# Reshaping a minibinder against a plant CNH domain-containing protein

The starting design is a 73-residue minibinder that lays a strand and a helix against a CNH domain-containing protein from flowering plants. All structures and outcomes here are model predictions, and experiments could show different effects on binding.

Target: MVHSAYDSFELLTDSPSKIESIESYGSKILLGCSDGSLRIYAPSQPPPLSQPDELRKEPYALERCVSGFAKKPLISMQVVESRELLLSLSESIALHRLPNFEAVAVITKAKGAHVFCWDEERGFLCFARQKRVCIFRHEGNSFL

Starting binder: MREQTFLVEVDGENLEVTVLSDNFDLDDAEAIRRLGRLLFDIIEEDVRRHGKPPVRMRVTVRGGELFVEAEFA

Structure prediction before any mutation:
Amino acid sequence: MVHSAYDSFELLTDSPSKIESIESYGSKILLGCSDGSLRIYAPSQPPPLSQPDELRKEPYALERCVSGFAKKPLISMQVVESRELLLSLSESIALHRLPNFEAVAVITKAKGAHVFCWDEERGFLCFARQKRVCIFRHEGNSFL
Amino acid sequence: MREQTFLVEVDGENLEVTVLSDNFDLDDAEAIRRLGRLLFDIIEEDVRRHGKPPVRMRVTVRGGELFVEAEFA
Repeated sequence: MVHSAYDSFELLTDSPSKIESIESYGSKILLGCSDGSLRIYAPSQPPPLSQPDELRKEPYALERCVSGFAKKPLISMQVVESRELLLSLSESIALHRLPNFEAVAVITKAKGAHVFCWDEERGFLCFARQKRVCIFRHEGNSFL
Repeated sequence: MREQTFLVEVDGENLEVTVLSDNFDLDDAEAIRRLGRLLFDIIEEDVRRHGKPPVRMRVTVRGGELFVEAEFA
């Protein structure tokens, strides 16, 4: 029997695109792919409380694939649970409303960024591009 | 100890930041998040006390602690 969190990632049988980023959302795992697709995996068949699960084979199954989620590779992602948002970095930073992954906004100032992070405690977004760092607290509608 | 100087834009205000640390990396999301927290804390305090934000900062990291020197216009 194979038990894993990260290490079992390569046991997924239907990963046709290179995986660039991983994020968790509740019990689900989100994979950002090099073709710009988002793949959403959910726990497969939760075991009954009274049943031993010594022979579990596949802890996760593909629930949904959103092809065309981005035009470029999804190089990083962050779920902001307090706001029910997914932030994703591809060509720029895009915001999607959870749980349905509905597009909300694109942060055009972040175009070309190679790294970003949302700080939950202070409520700011930071990203870096070359040797420049931009740090923004909420600006009305831009960061919701 | 390494010294790195870069431009930081905080809510539209530009400042020059110099970090003296062996392990600070602009490609690391956690590093820029920690920088953001530090800068917001300092700017809020400096605006409260001096009525203006700093224009330059030197940040030294020693033993996991941060030491900051700020310069004002």

The binder's first strand pairs with the target's backbone at V133 and I135. Beside it, the first helix covers a largely nonpolar patch that includes the target's V115, F124, C126 and I135, and forms salt bridges with D119, E121 and R122.

Each trial is compared with the baseline, the best design so far. Mutations are always in the binder, and every residue numbered above 73 belongs to the target.

## The paired strand and the neighboring helix

The first trial, L7→Q + R33→S, leaves computed binding about unchanged. Position 7 pairs through its backbone, so glutamine keeps the hydrogen bonding to V133 and adds K131. Serine still touches C117 but gives up arginine's salt bridge to D119, which suggests that this bridge is dispensable or its loss is offset. The starting design remains the baseline.

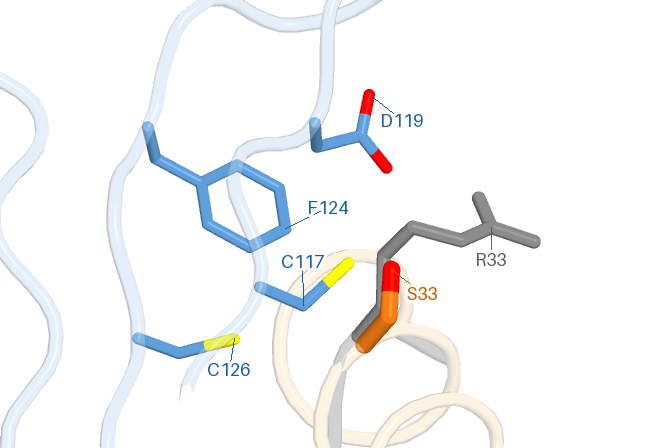
R33→S near target C117, D119, F124 and C126, with the old side chain gray, the new one orange and target residues blue. Here and below, any dashes link polar atoms that lie close in one sampled model; the text follows the consensus of the predictions, so the two can differ.

E9→Q + I32→V is predicted to impair binding severely, and the model cannot place the variant with confidence. In the baseline, strand residue E9 forms a salt bridge with K109, while helix residue I32 rests on V115, C126 and F127. Glutamine removes the charge and valine trims the nonpolar contact, so either could be responsible.

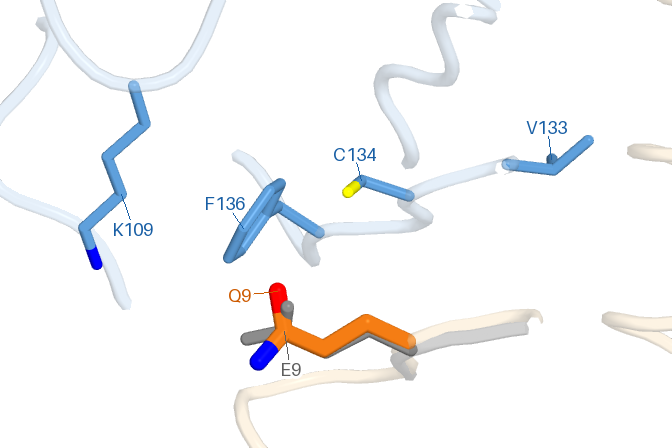
E9→Q with target K109, V133, C134 and F136.

With I32→A + L39→Q, computed binding drops steeply and no reliable pose emerges. Alanine would leave most of isoleucine's space empty. Farther along the helix, glutamine puts a polar group where L39 only grazes the nonpolar I135.

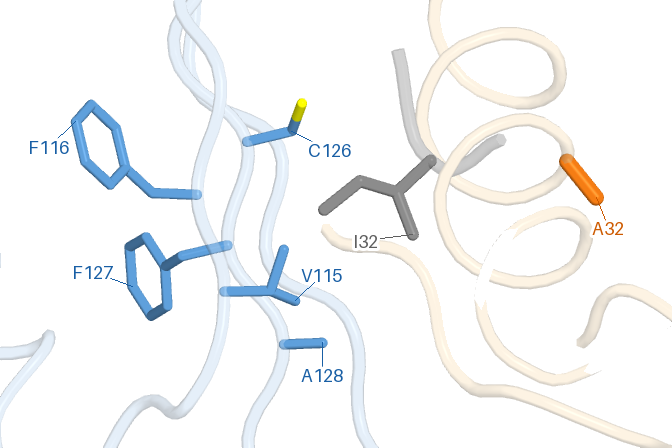
I32→A, overlaid on the baseline pose, with target V115, F116, C126, F127 and A128.

G36→M + L39→F ranks far lower, with its placement uncertain. Both helix positions make only glancing contact in the baseline, G36 with F124 and I135, and L39 with I135. Light contact need not mean spare room, and the added bulk may hold the helix off the surface.

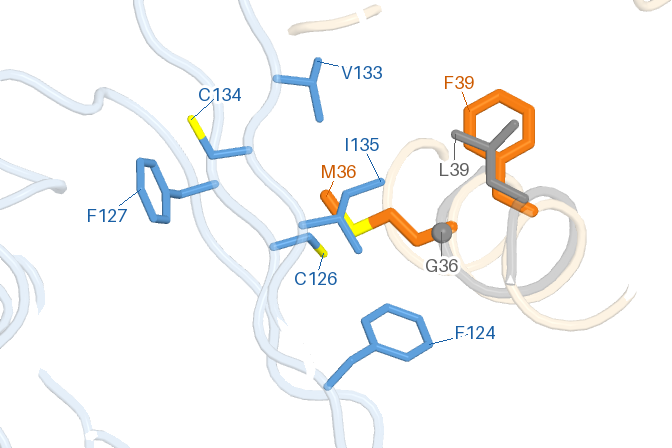
G36→M + L39→F, overlaid on the baseline pose, with target F124, C126, V133 and I135.

Computed binding also goes down sharply for L26→F + I32→M, which finds no convincing pose. Loop residue L26 skirts H114, V115 and V133, where an aromatic ring might not fit. Methionine keeps position 32 nonpolar but is longer and more flexible, and this pair cannot separate the two effects.

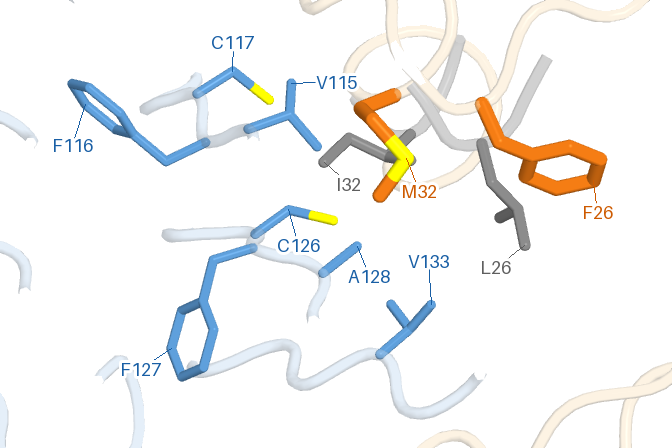
L26→F + I32→M with target V115, C126, F127 and V133.

V10→E + E44→L is predicted to impair binding, and its docking is unresolved. Strand residue V10 lies against I135, a poor neighbor for a carboxylate. On the helix, E44 just reaches R137, so leucine would remove a potentially favorable charge.

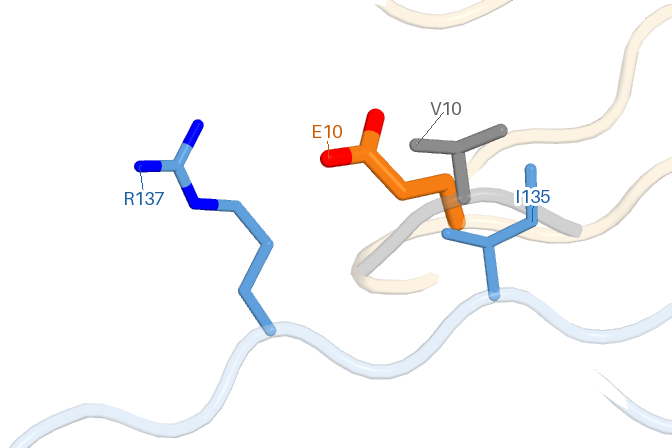
V10→E with target I135 and R137.

## The helix over V115 and C126

D27→S + I32→D ranks much lower and yields no trustworthy complex. Loop residue D27 normally hydrogen-bonds to H114, which the shorter serine may not manage. Aspartate at 32 would press a charge against V115, C126 and F127, probably at a heavy cost in lost hydration.

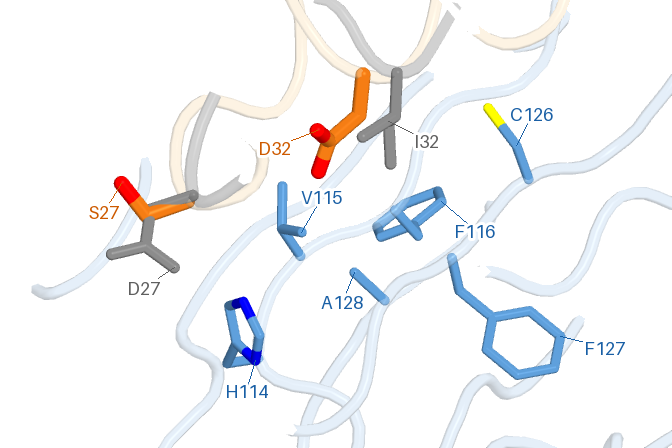
D27→S + I32→D, overlaid on the baseline pose, with target H114, V115, C126 and F127.

I32→S alone is predicted to impair binding greatly, leaving the pose undefined. Here the effect belongs to one position. A small polar side chain apparently cannot replace isoleucine's packing on V115, C126 and F127.

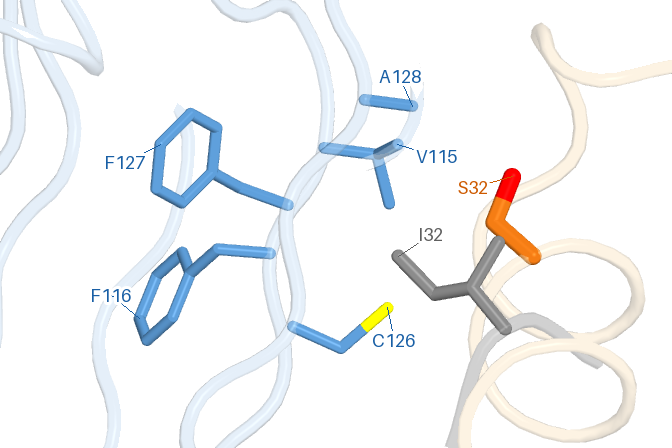
I32→S with target V115, F116, C126, F127 and A128.

For A29→M + D41→E, computed binding falls a long way and the binder has no dependable placement. Helix residue A29 brushes V115, F116 and C117, so methionine may crowd them. Glutamate keeps the charge of D41, but its extra length could disturb the salt bridge with R122.

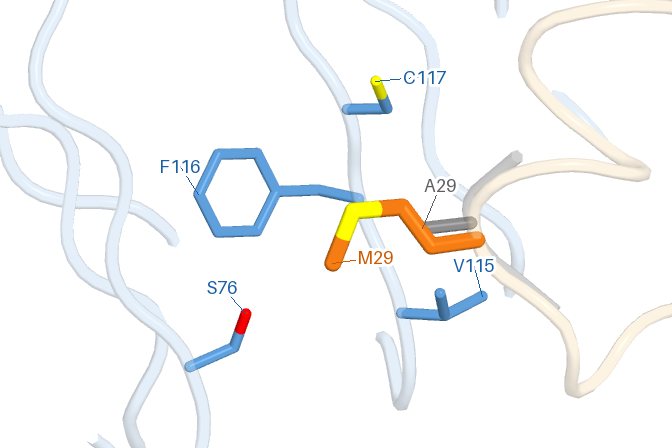
A29→M with target S76, V115, F116 and C117.

The single mutation I32→T ranks far lower, again without a credible pose. Threonine branches like isoleucine but is smaller and carries a hydroxyl. Branching alone is evidently insufficient against V115, C126 and F127, and nonpolar volume seems to matter.

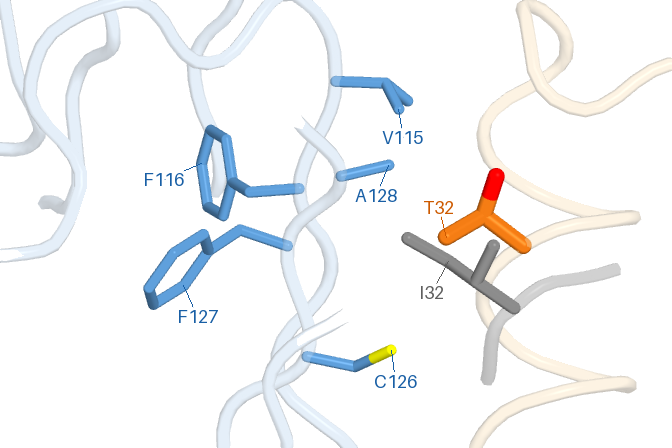
I32→T with target V115, F116, C126, F127 and A128.

I32→L is predicted to improve binding. Leucine keeps the contacts with V115, C126 and F127 and extends to F116, C117 and V133. It has the same volume but branches farther from the backbone, which may suit this patch better. Elsewhere, the binder's L7, L26 and L39 settle onto R132, V133 and I135 respectively, while F6 leaves V133. This design becomes the baseline.

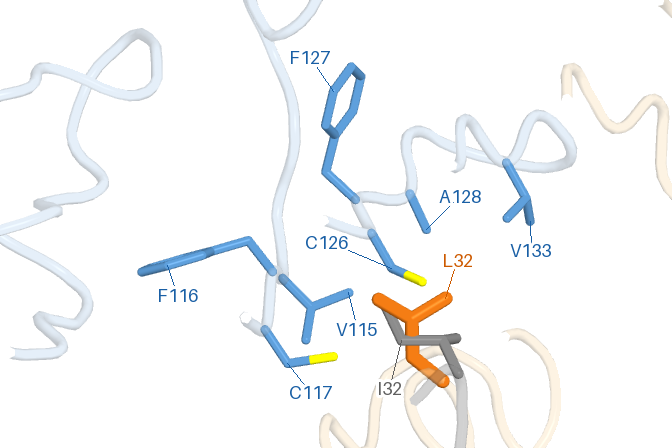
I32→L with target V115, F116, C117, C126, F127 and V133.

L32→I + R37→E ranks about level with the new baseline. Isoleucine retreats to its original contacts. Glutamate at helix position 37 still touches F124, but trades salt bridges with D119 and E121 for like-charge proximity. Both changes look unfavorable, so the contacts do not readily explain the tie, although the binder's E9 gains a bridge to R132. Neither mutation is kept.

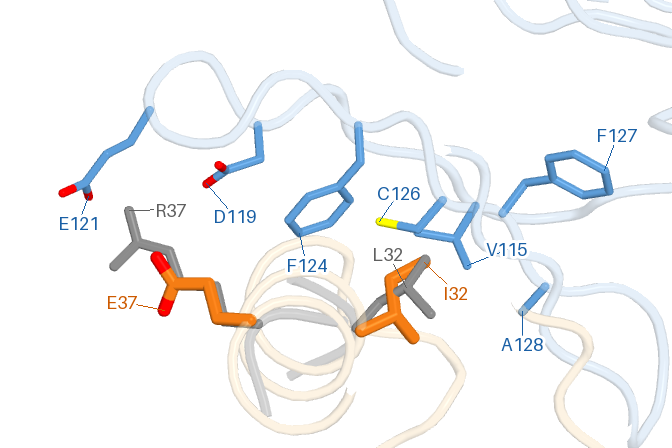
L32→I + R37→E with target V115, D119, E121, F124 and C126.

With V8→A + L32→A, computed binding goes down drastically and the pose becomes unreliable. Strand residue V8 packs against V133, as does L32 from the helix. Shortening both probably hollows out the nonpolar center of the interface.

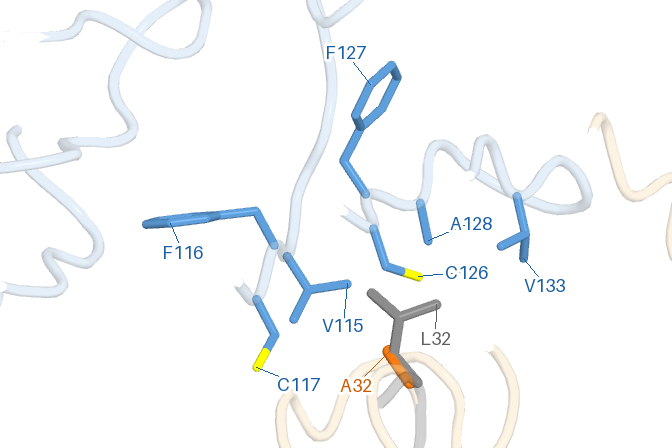
L32→A with target V115, C117, C126, F127 and V133.

L32→I + L39→F makes little difference to computed binding, so the baseline stands. Isoleucine retains leucine's contacts except C117, while phenylalanine loses the hold on I135. Leucine's advantage at 32 thus seems to depend on context. The tolerance of F39 here also casts suspicion on M36 in the earlier G36→M + L39→F pair.

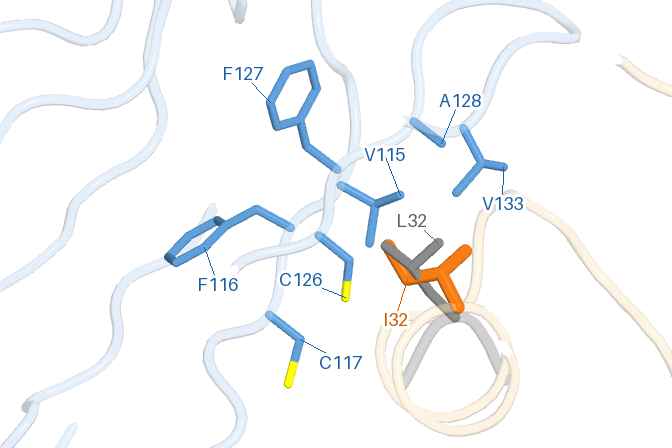
L32→I with target V115, F116, C117, C126, F127 and V133.

## The surface around F124 and I135

D27→E + F40→L is predicted to improve binding substantially. Glutamate loses the hydrogen bond to H114 and only skims H114 and V115. On the helix, leucine touches the same F124, I135 and R137 as phenylalanine did, and R33 gains a hydrogen bond to the backbone of W118. A smaller residue at 40 may let the helix seat better, but the contacts do not account for so large a gain, and neither mutation is tested alone. Both enter the baseline.

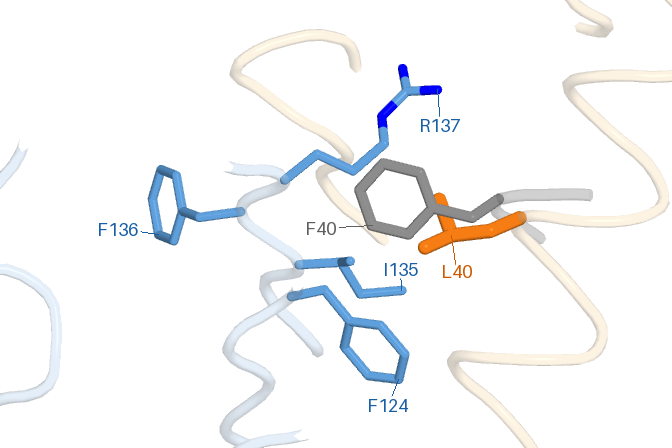
F40→L with target F124, I135, F136 and R137.

D11→S + G36→R ranks far lower. D11, in the loop after the strand, had paired with the backbone of I135 and formed a salt bridge with R137, whereas serine makes no lasting contact. Arginine reaches I135 and bridges to D119, but the binder shifts and L7 loses its backbone bonds to K131 and V133. The new bridge apparently cannot make up for the disrupted strand pairing.

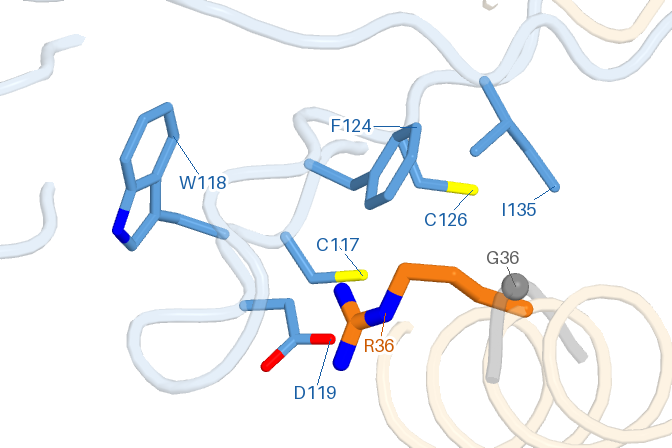
G36→R with target C117, D119, F124, C126 and I135.

Computed binding goes up with G36→A + T60→V. Where glycine scarcely met the target, alanine's methyl packs on F124, C126 and I135, and alanine generally stabilizes a helix as well. V8 regains I135, though L32 loses C117 and L39 loses I135. Position 60, on the third strand, has no persistent target contact before or after. Alanine is the more direct explanation, but valine could help through the fold. Both are kept.

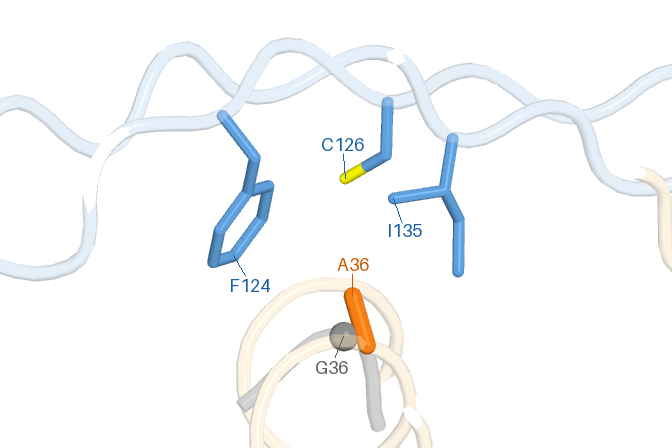
G36→A with target F124, C126 and I135.

## The interface as a whole

The best design carries D27→E + I32→L + G36→A + F40→L + T60→V. It ranks far higher than the start, and its interface is predicted with confidence.

Final binder: MREQTFLVEVDGENLEVTVLSDNFDLEDAEALRRLARLLLDIIEEDVRRHGKPPVRMRVVVRGGELFVEAEFA

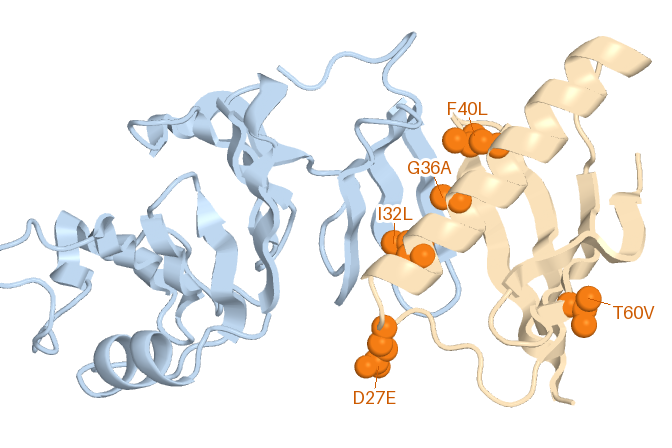
The final complex, with the target pale blue, the binder pale orange and side chains that differ from the start as orange spheres.

The predictions favor a binder strand, positions 7 to 11, paired along the target's K131, V133 and I135. In the best design, nonpolar V8 and V10 pack there, while acidic E9 and D11 meet K109 and R137. Every variant altering one of these four ranks lower, though always alongside a second mutation.

On the helix, the predictions favor leucine or isoleucine at 32 over V115, C126 and F127, a small alanine at 36, and leucine at 40 against F124 and I135. The evidence for 36 and 40 comes from paired mutations. Around this core, D41 and E44 complement R122 and R137, while the arginines at 33 and 37 appear more replaceable.

What the predictions disfavor is a small or polar side chain at 32 and, less certainly, a long one at 29 or 36 or any change that pulls the paired strand away from the target.